# Side-chain substitutions in a minibinder against a Streptomyces olivaceus SAM-dependent methyltransferase

Target sequence: MREPGSEWERPEGGRALPAGVGLTALSMAFERCAESRRPDRLFEDRFAVVLTEHVKGTLRMMGTPGGGVAGDTWAFLREFVALRTRFFDDTMLTASLDCPQVVLLGAGMDSRAYRLAWPAGREVYEVDRGDVLRFKDRIAARMGDEPRCGHTQVEAECPR

Starting binder, 85 residues: MSRRSRRGREPLDITVMPSPERLPDETINMLFDALEELLKRILGDEFDEDVKEDIDEVRPLSIFDHANGGATILVRIRNFLILVQ

Co-folded model of the target and the binder:
Amino acid sequence: MREPGSEWERPEGGRALPAGVGLTALSMAFERCAESRRPDRLFEDRFAVVLTEHVKGTLRMMGTPGGGVAGDTWAFLREFVALRTRFFDDTMLTASLDCPQVVLLGAGMDSRAYRLAWPAGREVYEVDRGDVLRFKDRIAARMGDEPRCGHTQVEAECPR
Amino acid sequence: MSRRSRRGREPLDITVMPSPERLPDETINMLFDALEELLKRILGDEFDEDVKEDIDEVRPLSIFDHANGGATILVRIRNFLILVQ
Repeated sequence: MREPGSEWERPEGGRALPAGVGLTALSMAFERCAESRRPDRLFEDRFAVVLTEHVKGTLRMMGTPGGGVAGDTWAFLREFVALRTRFFDDTMLTASLDCPQVVLLGAGMDSRAYRLAWPAGREVYEVDRGDVLRFKDRIAARMGDEPRCGHTQVEAECPR
Repeated sequence: MSRRSRRGREPLDITVMPSPERLPDETINMLFDALEELLKRILGDEFDEDVKEDIDEVRPLSIFDHANGGATILVRIRNFLILVQ
């Protein structure tokens, strides 16, 4: 099991981020933000945009712009993340026609409760650590959008 | 917002196993444990042996293997659609 603090350093001096929000979750959200800004976007994720702007100073403190993979590799990974996101968006919307209750287990910075056009009467459960859910609430409040579904948060017990 | 026109982008040509018949045993056990814990939390006293049996017999609707060894798994149990990330 990976040590949470040994492979991803949280920025000092920036806005506080909960321990449960790792660099991987942030990187995926940044990629969804990048996709949302394209004219030919496969989806729009306003939550990811607001989140990215919220941690903007943190990105600058992490070094050069793009702090990670660059060039053609970056473009390939970015396209991959966008296509995967859209694939599951479509698959979940279709499957939810027969399932009134939807669960995002290990939800992290996933914003589907806010951005997908769920069929009427769907309840979306977001399950994560309390610190992650509370941080997510702050971003949602900043975004100002309401969930597009019934919305329930389930705090998971302290991880082992 | 930006209007949907015909997109010039093709879906990524990655084989996604939308209804795999079999998962590695280790992954299956981790999945079952996570689903059981989740549904006990959501259902409370309504969690019973019938729910447990449904968990044990679950088959994923879709699996997406990540390059880093993790997976995104979509399952259905009773009237729950569950995305495991």

The binder's third strand pairs with a target strand running from Gln101 to Leu105. On one side, the binder's first helix covers target Val103, Tyr125 and Val127. On the other, the binder meets a helical target surface that includes Phe88 and Met92.

All structures, and all gains, losses and neutral effects on binding, are computational estimates rather than measurements. Each design is built on and compared with the current lead, initially the starting binder. Substituted residues belong to the binder, and their contact partners to the target.

## Design 1

The substitution is serine 62 to leucine, in the second helix, where serine lies against target Phe88. A predicted gain makes this design the current lead. Leu62 packs on Phe87, and a nonpolar side chain probably suits this aromatic surface better than a hydroxyl does.

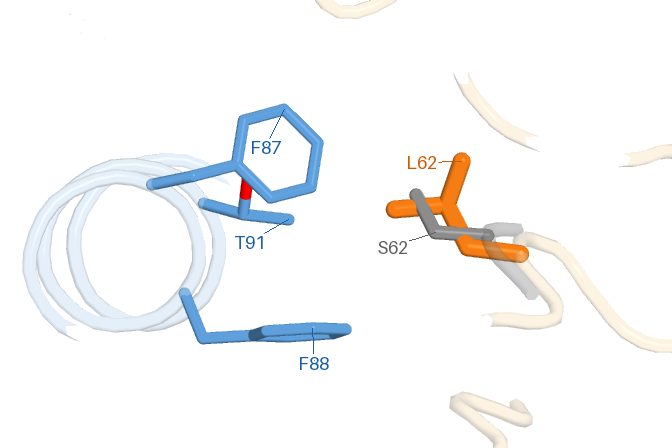
Serine 62 to leucine beside Phe87, Phe88 and Thr91, with the old side chain gray, the new one orange and target residues blue. Each close-up shows one of several predicted models, with close polar atoms joined by dashes; some don't hold up in repeat predictions, and the text doesn't count them.

## Design 2

Two loop residues change: arginine 9 to threonine and proline 11 to methionine. Arg9 forms salt bridges with target Glu35, Asp40 and Glu79 but lies near the like-charged Arg38; Pro11 touches Arg86.

Predicted binding is essentially unchanged, and neither substitution is kept. Thr9 has no stable partner, while Met11 meets Leu83. Binder Arg7 picks up a salt bridge to Glu35, possibly compensating in part.

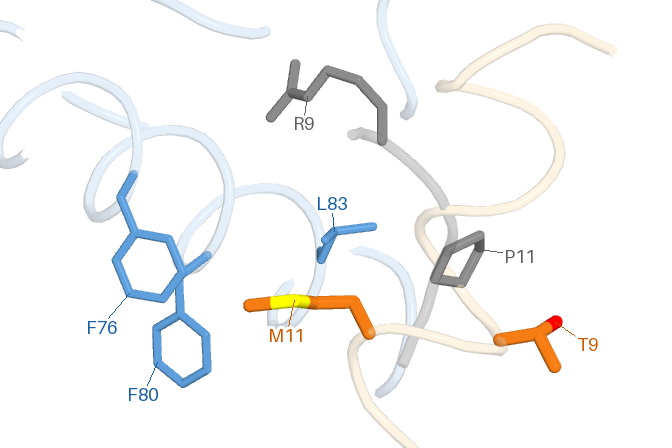
Arginine 9 to threonine and proline 11 to methionine near target Phe76, Phe80 and Leu83, with the old binder overlaid on the new pose.

## Design 3

This design combines methionine 17 to isoleucine, in the first strand, with leucine 62 to valine. Both original residues touch target Phe87. The predicted effect is neutral, so the lead stands. Ile17 leaves the interface, whereas Val62 contacts Phe87 and Phe88; the two effects may offset each other.

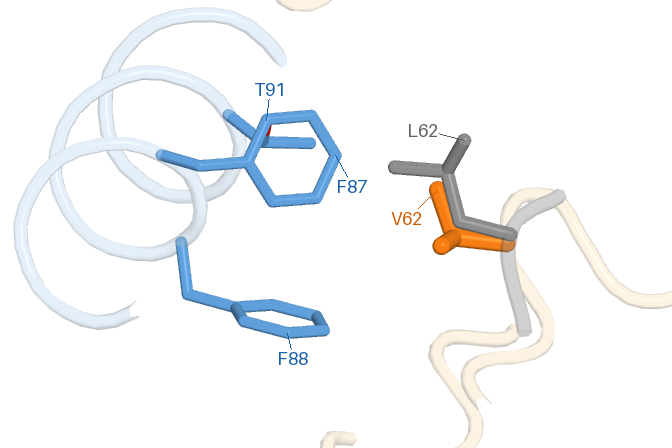
Leucine 62 to valine beside target Phe87, Phe88 and Thr91.

## Design 4

The binder's last residue changes, glutamine 85 to asparagine. Gln85 hydrogen-bonds to target Asp110 and pairs its backbone with Leu105.

The result is a predicted loss, and glutamine stays. Asn85 keeps the pairing but bonds to the Gly106 backbone instead of Asp110, and binder Met17 loses Phe87. The shorter side chain may fit this position less well.

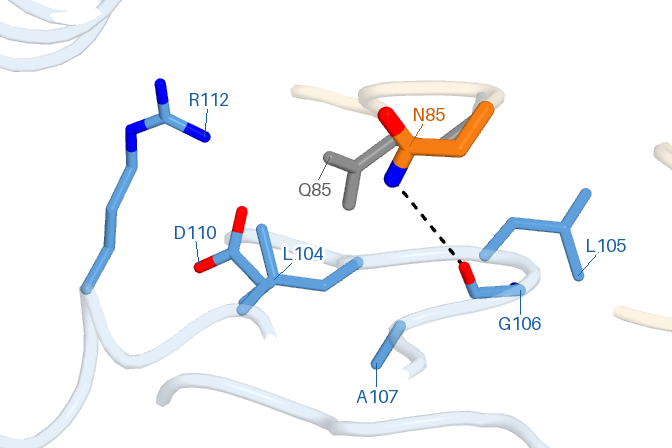
Glutamine 85 to asparagine near target Leu105, Gly106, Asp110 and Arg112.

## Design 5

The substitutions are glutamate 21 to isoleucine, in a loop, and leucine 74 to glutamine, in the second strand. Glu21 has no stable contact, and Leu74 rests on target Met92.

A large predicted gain follows, and the pair enters the current lead. The pose shifts: Ile21 packs on Ala25 and Met28, while Gln74 touches Phe88 and hydrogen-bonds to Thr91. Binder Pro20 also reaches Met28, and binder Met30 gains Arg129 and Ala156, although binder Arg9 loses Glu35 and Arg38. Wider nonpolar coverage is a plausible cause, but neither substitution can be credited alone.

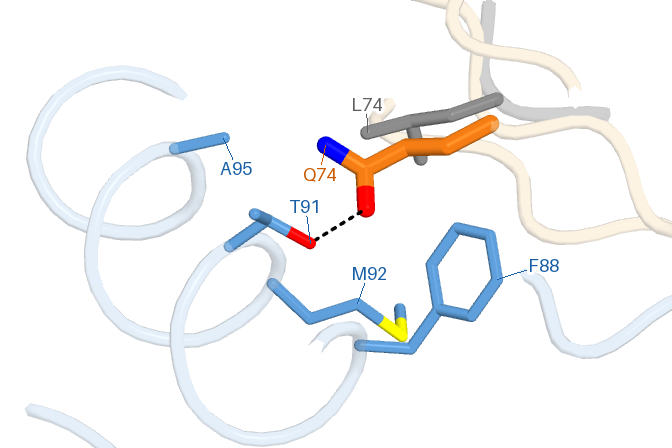
Leucine 74 to glutamine beside target Phe88, Thr91, Met92 and Ala95.

## Design 6

In the first helix, the substitution is alanine 34 to valine. Alanine touches target Ala156. No appreciable change is predicted, and it is not adopted. Val34 adds Val127, but binder Leu31 loses that same partner and binder Met30 loses Arg129, suggesting that the extra bulk merely redistributes packing.

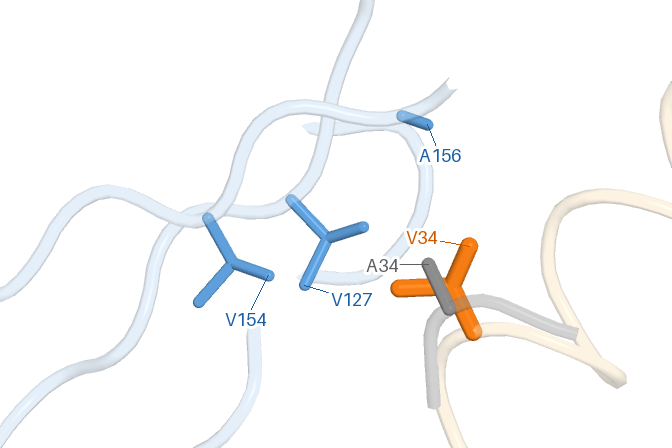
Alanine 34 to valine near target Val127, Val154 and Ala156.

## Design 7

Isoleucine 21 to leucine accompanies glutamate 26 to arginine. Ile21 covers target Ala25 and Met28, while Glu26, in the first helix, only grazes Pro159.

The design is predicted to match the lead, which is retained. Leu21 keeps both partners and adds Thr24; Arg26 has none. Either branched hydrocarbon appears to suit this patch.

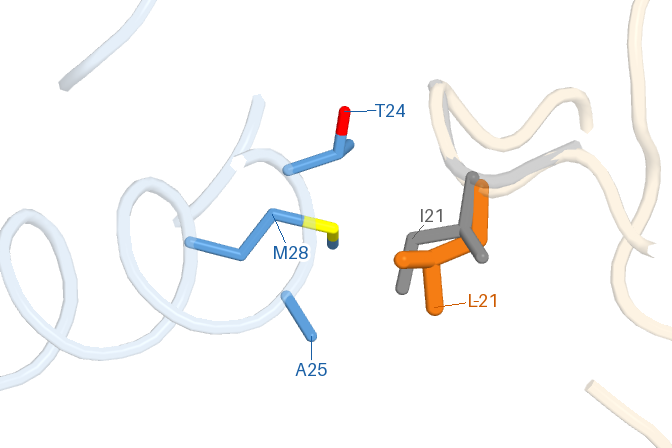
Isoleucine 21 to leucine against target Thr24, Ala25 and Met28.

## Design 8

Here the substitutions are proline 20 to asparagine and leucine 31 to tyrosine. Pro20 contacts target Met28 and Phe80, while Leu31, in the first helix, meets Leu105, Gly106 and Val127.

Together they give a predicted loss and are dropped. Asn20 only brushes Thr24 and Met28. Tyr31 trades Val127 for a hydrogen bond to Asp128, and binder Met17, Met30 and Thr72 each lose a contact. Poorer nonpolar packing at either position could be responsible.

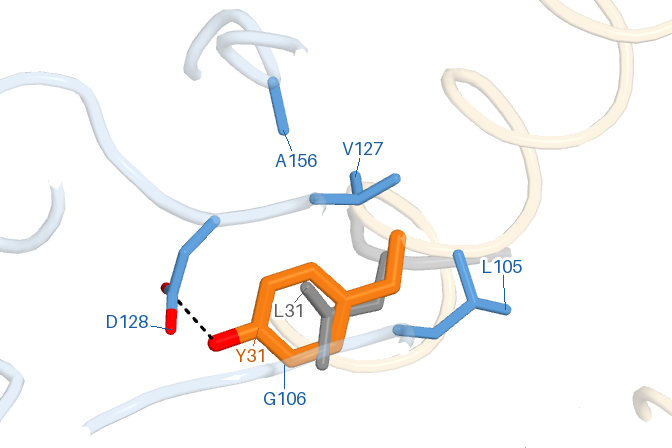
Leucine 31 to tyrosine near target Leu105, Gly106, Val127 and Asp128.

## Design 9

The third strand receives leucine 83 to alanine. Leu83 packs against target Phe88, Met92 and Leu104, and its backbone pairs with Val103 and Leu105.

The predicted effect is neutral, leaving the lead in place. Ala83 gives up the side-chain packing but keeps its backbone hydrogen bonds, which may matter more here.

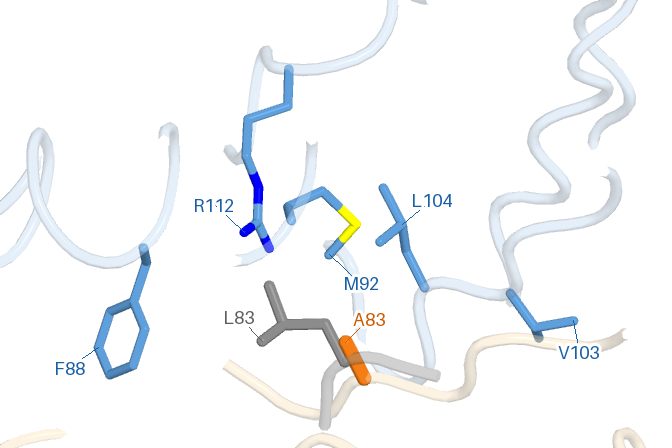
Leucine 83 to alanine beside target Phe88, Met92, Val103 and Leu104.

## Design 10

The substitution glutamine 74 to alanine replaces a residue that touches target Phe88 and hydrogen-bonds to Thr91. Predicted binding holds steady, and the lead keeps glutamine. Ala74 retains only Phe88, so the hydrogen bond appears dispensable. This points toward Ile21 as the source of the predicted gain in design 5, although removing Leu74 may also have helped.

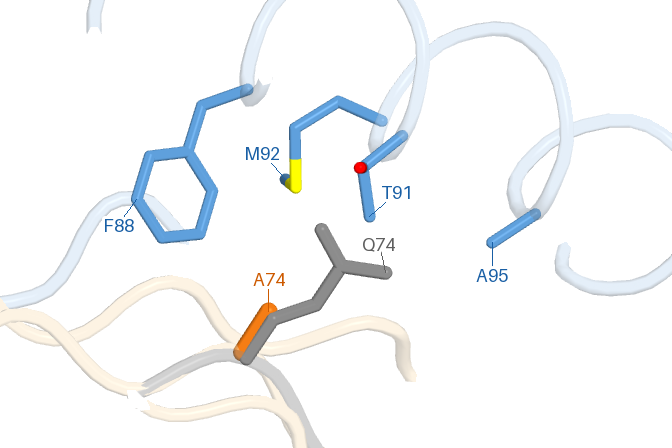
Glutamine 74 to alanine beside target Phe88, Thr91, Met92 and Ala95.

## Design 11

Methionine 30 to aspartate is paired with glutamine 85 to arginine. Met30, in the first helix, spans target Arg129 and Ala156 through Pro159. Gln85 now rests against Asp110, still pairing with Leu105.

Neither a gain nor a loss is predicted, and both are set aside. Asp30 hardly reaches Ala156 and Glu157, while Arg85 packs on Gly106 and bonds to its backbone. Met30 may be dispensable, or Arg85 may compensate.

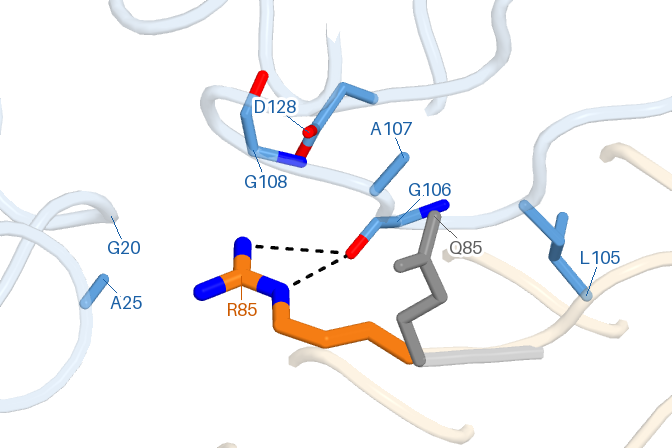
Glutamine 85 to arginine near target Leu105, Gly106, Ala107 and Asp128.

## Design 12

The substitution is leucine 35 to valine, where the first helix contacts target Val103 and Leu105. It produces a predicted loss, so leucine remains. Val35 touches only Leu105, probably because it is too short to cover both. Valine is also less favorable in helices.

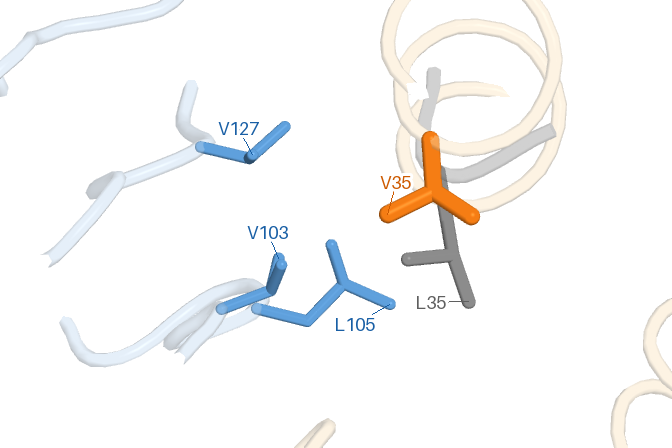
Leucine 35 to valine near target Val103, Leu105 and Val127.

## Design 13

Adjacent strand residues change: isoleucine 82 to valine and leucine 83 to methionine. Ile82 touches target Val103; Leu83 meets Phe88, Met92 and Leu104. The prediction is level with the lead, which stands. Both replacements preserve their partners and the backbone pairing, consistent with tolerance for similar nonpolar side chains.

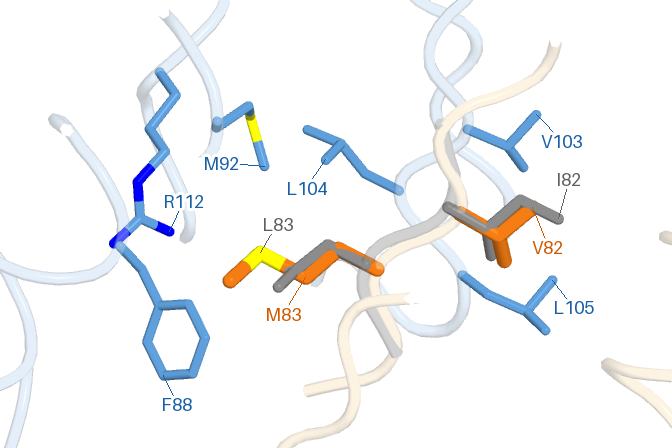
Isoleucine 82 to valine and leucine 83 to methionine near target Phe88, Met92, Val103 and Leu104.

## Design 14

In the loop before the third strand, the substitution is asparagine 79 to glutamate. Asn79 skims target Cys99, Pro100 and Gln101. It makes no clear predicted difference and is not kept. Glu79 packs on Pro100 without forming a salt bridge, so its charge probably adds little.

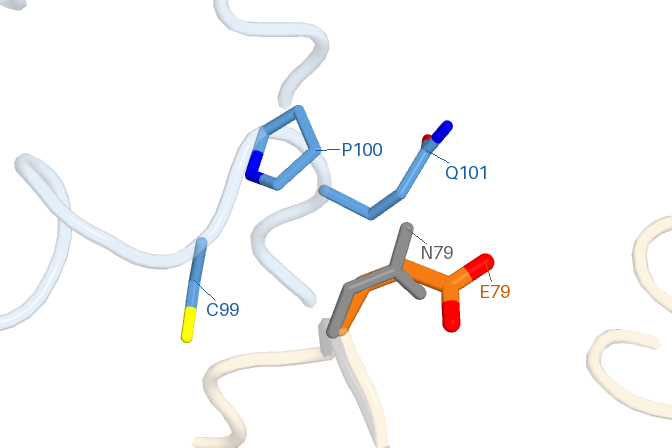
Asparagine 79 to glutamate beside target Cys99, Pro100 and Gln101.

## Design 15

This design combines leucine 35 to lysine with arginine 76 to alanine. Leu35 covers target Val103 and Leu105, and Arg76, in the second strand, touches Cys99.

A large predicted loss rules out the pair. The complex cannot be modelled reliably, so new contacts are unknown. Placing a charge against nonpolar residues is a likely cause, though removing Arg76 may contribute.

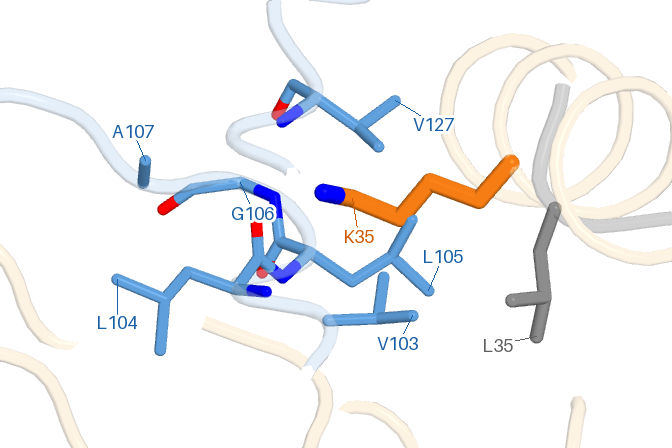
Leucine 35 to lysine near target Val103, Leu105 and Val127, with the variant overlaid on the earlier design's pose.

## The final design and the target's preferences

Design 5 is best overall, carrying serine 62 to leucine, glutamate 21 to isoleucine and leucine 74 to glutamine. It shows a large predicted gain over the start and a confidently modelled interface.

Final sequence: MSRRSRRGREPLDITVMPSPIRLPDETINMLFDALEELLKRILGDEFDEDVKEDIDEVRPLLIFDHANGGATIQVRIRNFLILVQ

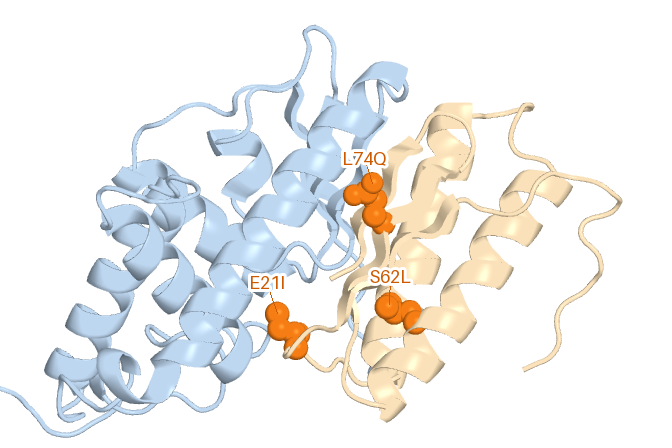
The final complex, with the target pale blue, the binder pale orange and side chains that differ from the start as orange spheres.

The predictions favor a binder strand whose backbone, at positions 81, 83 and 85, pairs with target Gln101, Val103 and Leu105, flanked by nonpolar packing. They favor leucine at binder position 35 against Val103 and Leu105, and isoleucine or leucine at 21 against Ala25 and Met28. Binder Pro20 and Leu31 extend this coverage and are best retained. Leucine at 62 is favored over serine in the earlier pose, although it makes no steady contact in the final one.

Binder positions 34, 74, 79, 82 and 83 tolerate the substitutions tried, and added contacts alone do not ensure a predicted gain. The predictions disfavor valine at 35, asparagine at 85, Asn20 combined with Tyr31 and, most strongly, Lys35 combined with Ala76.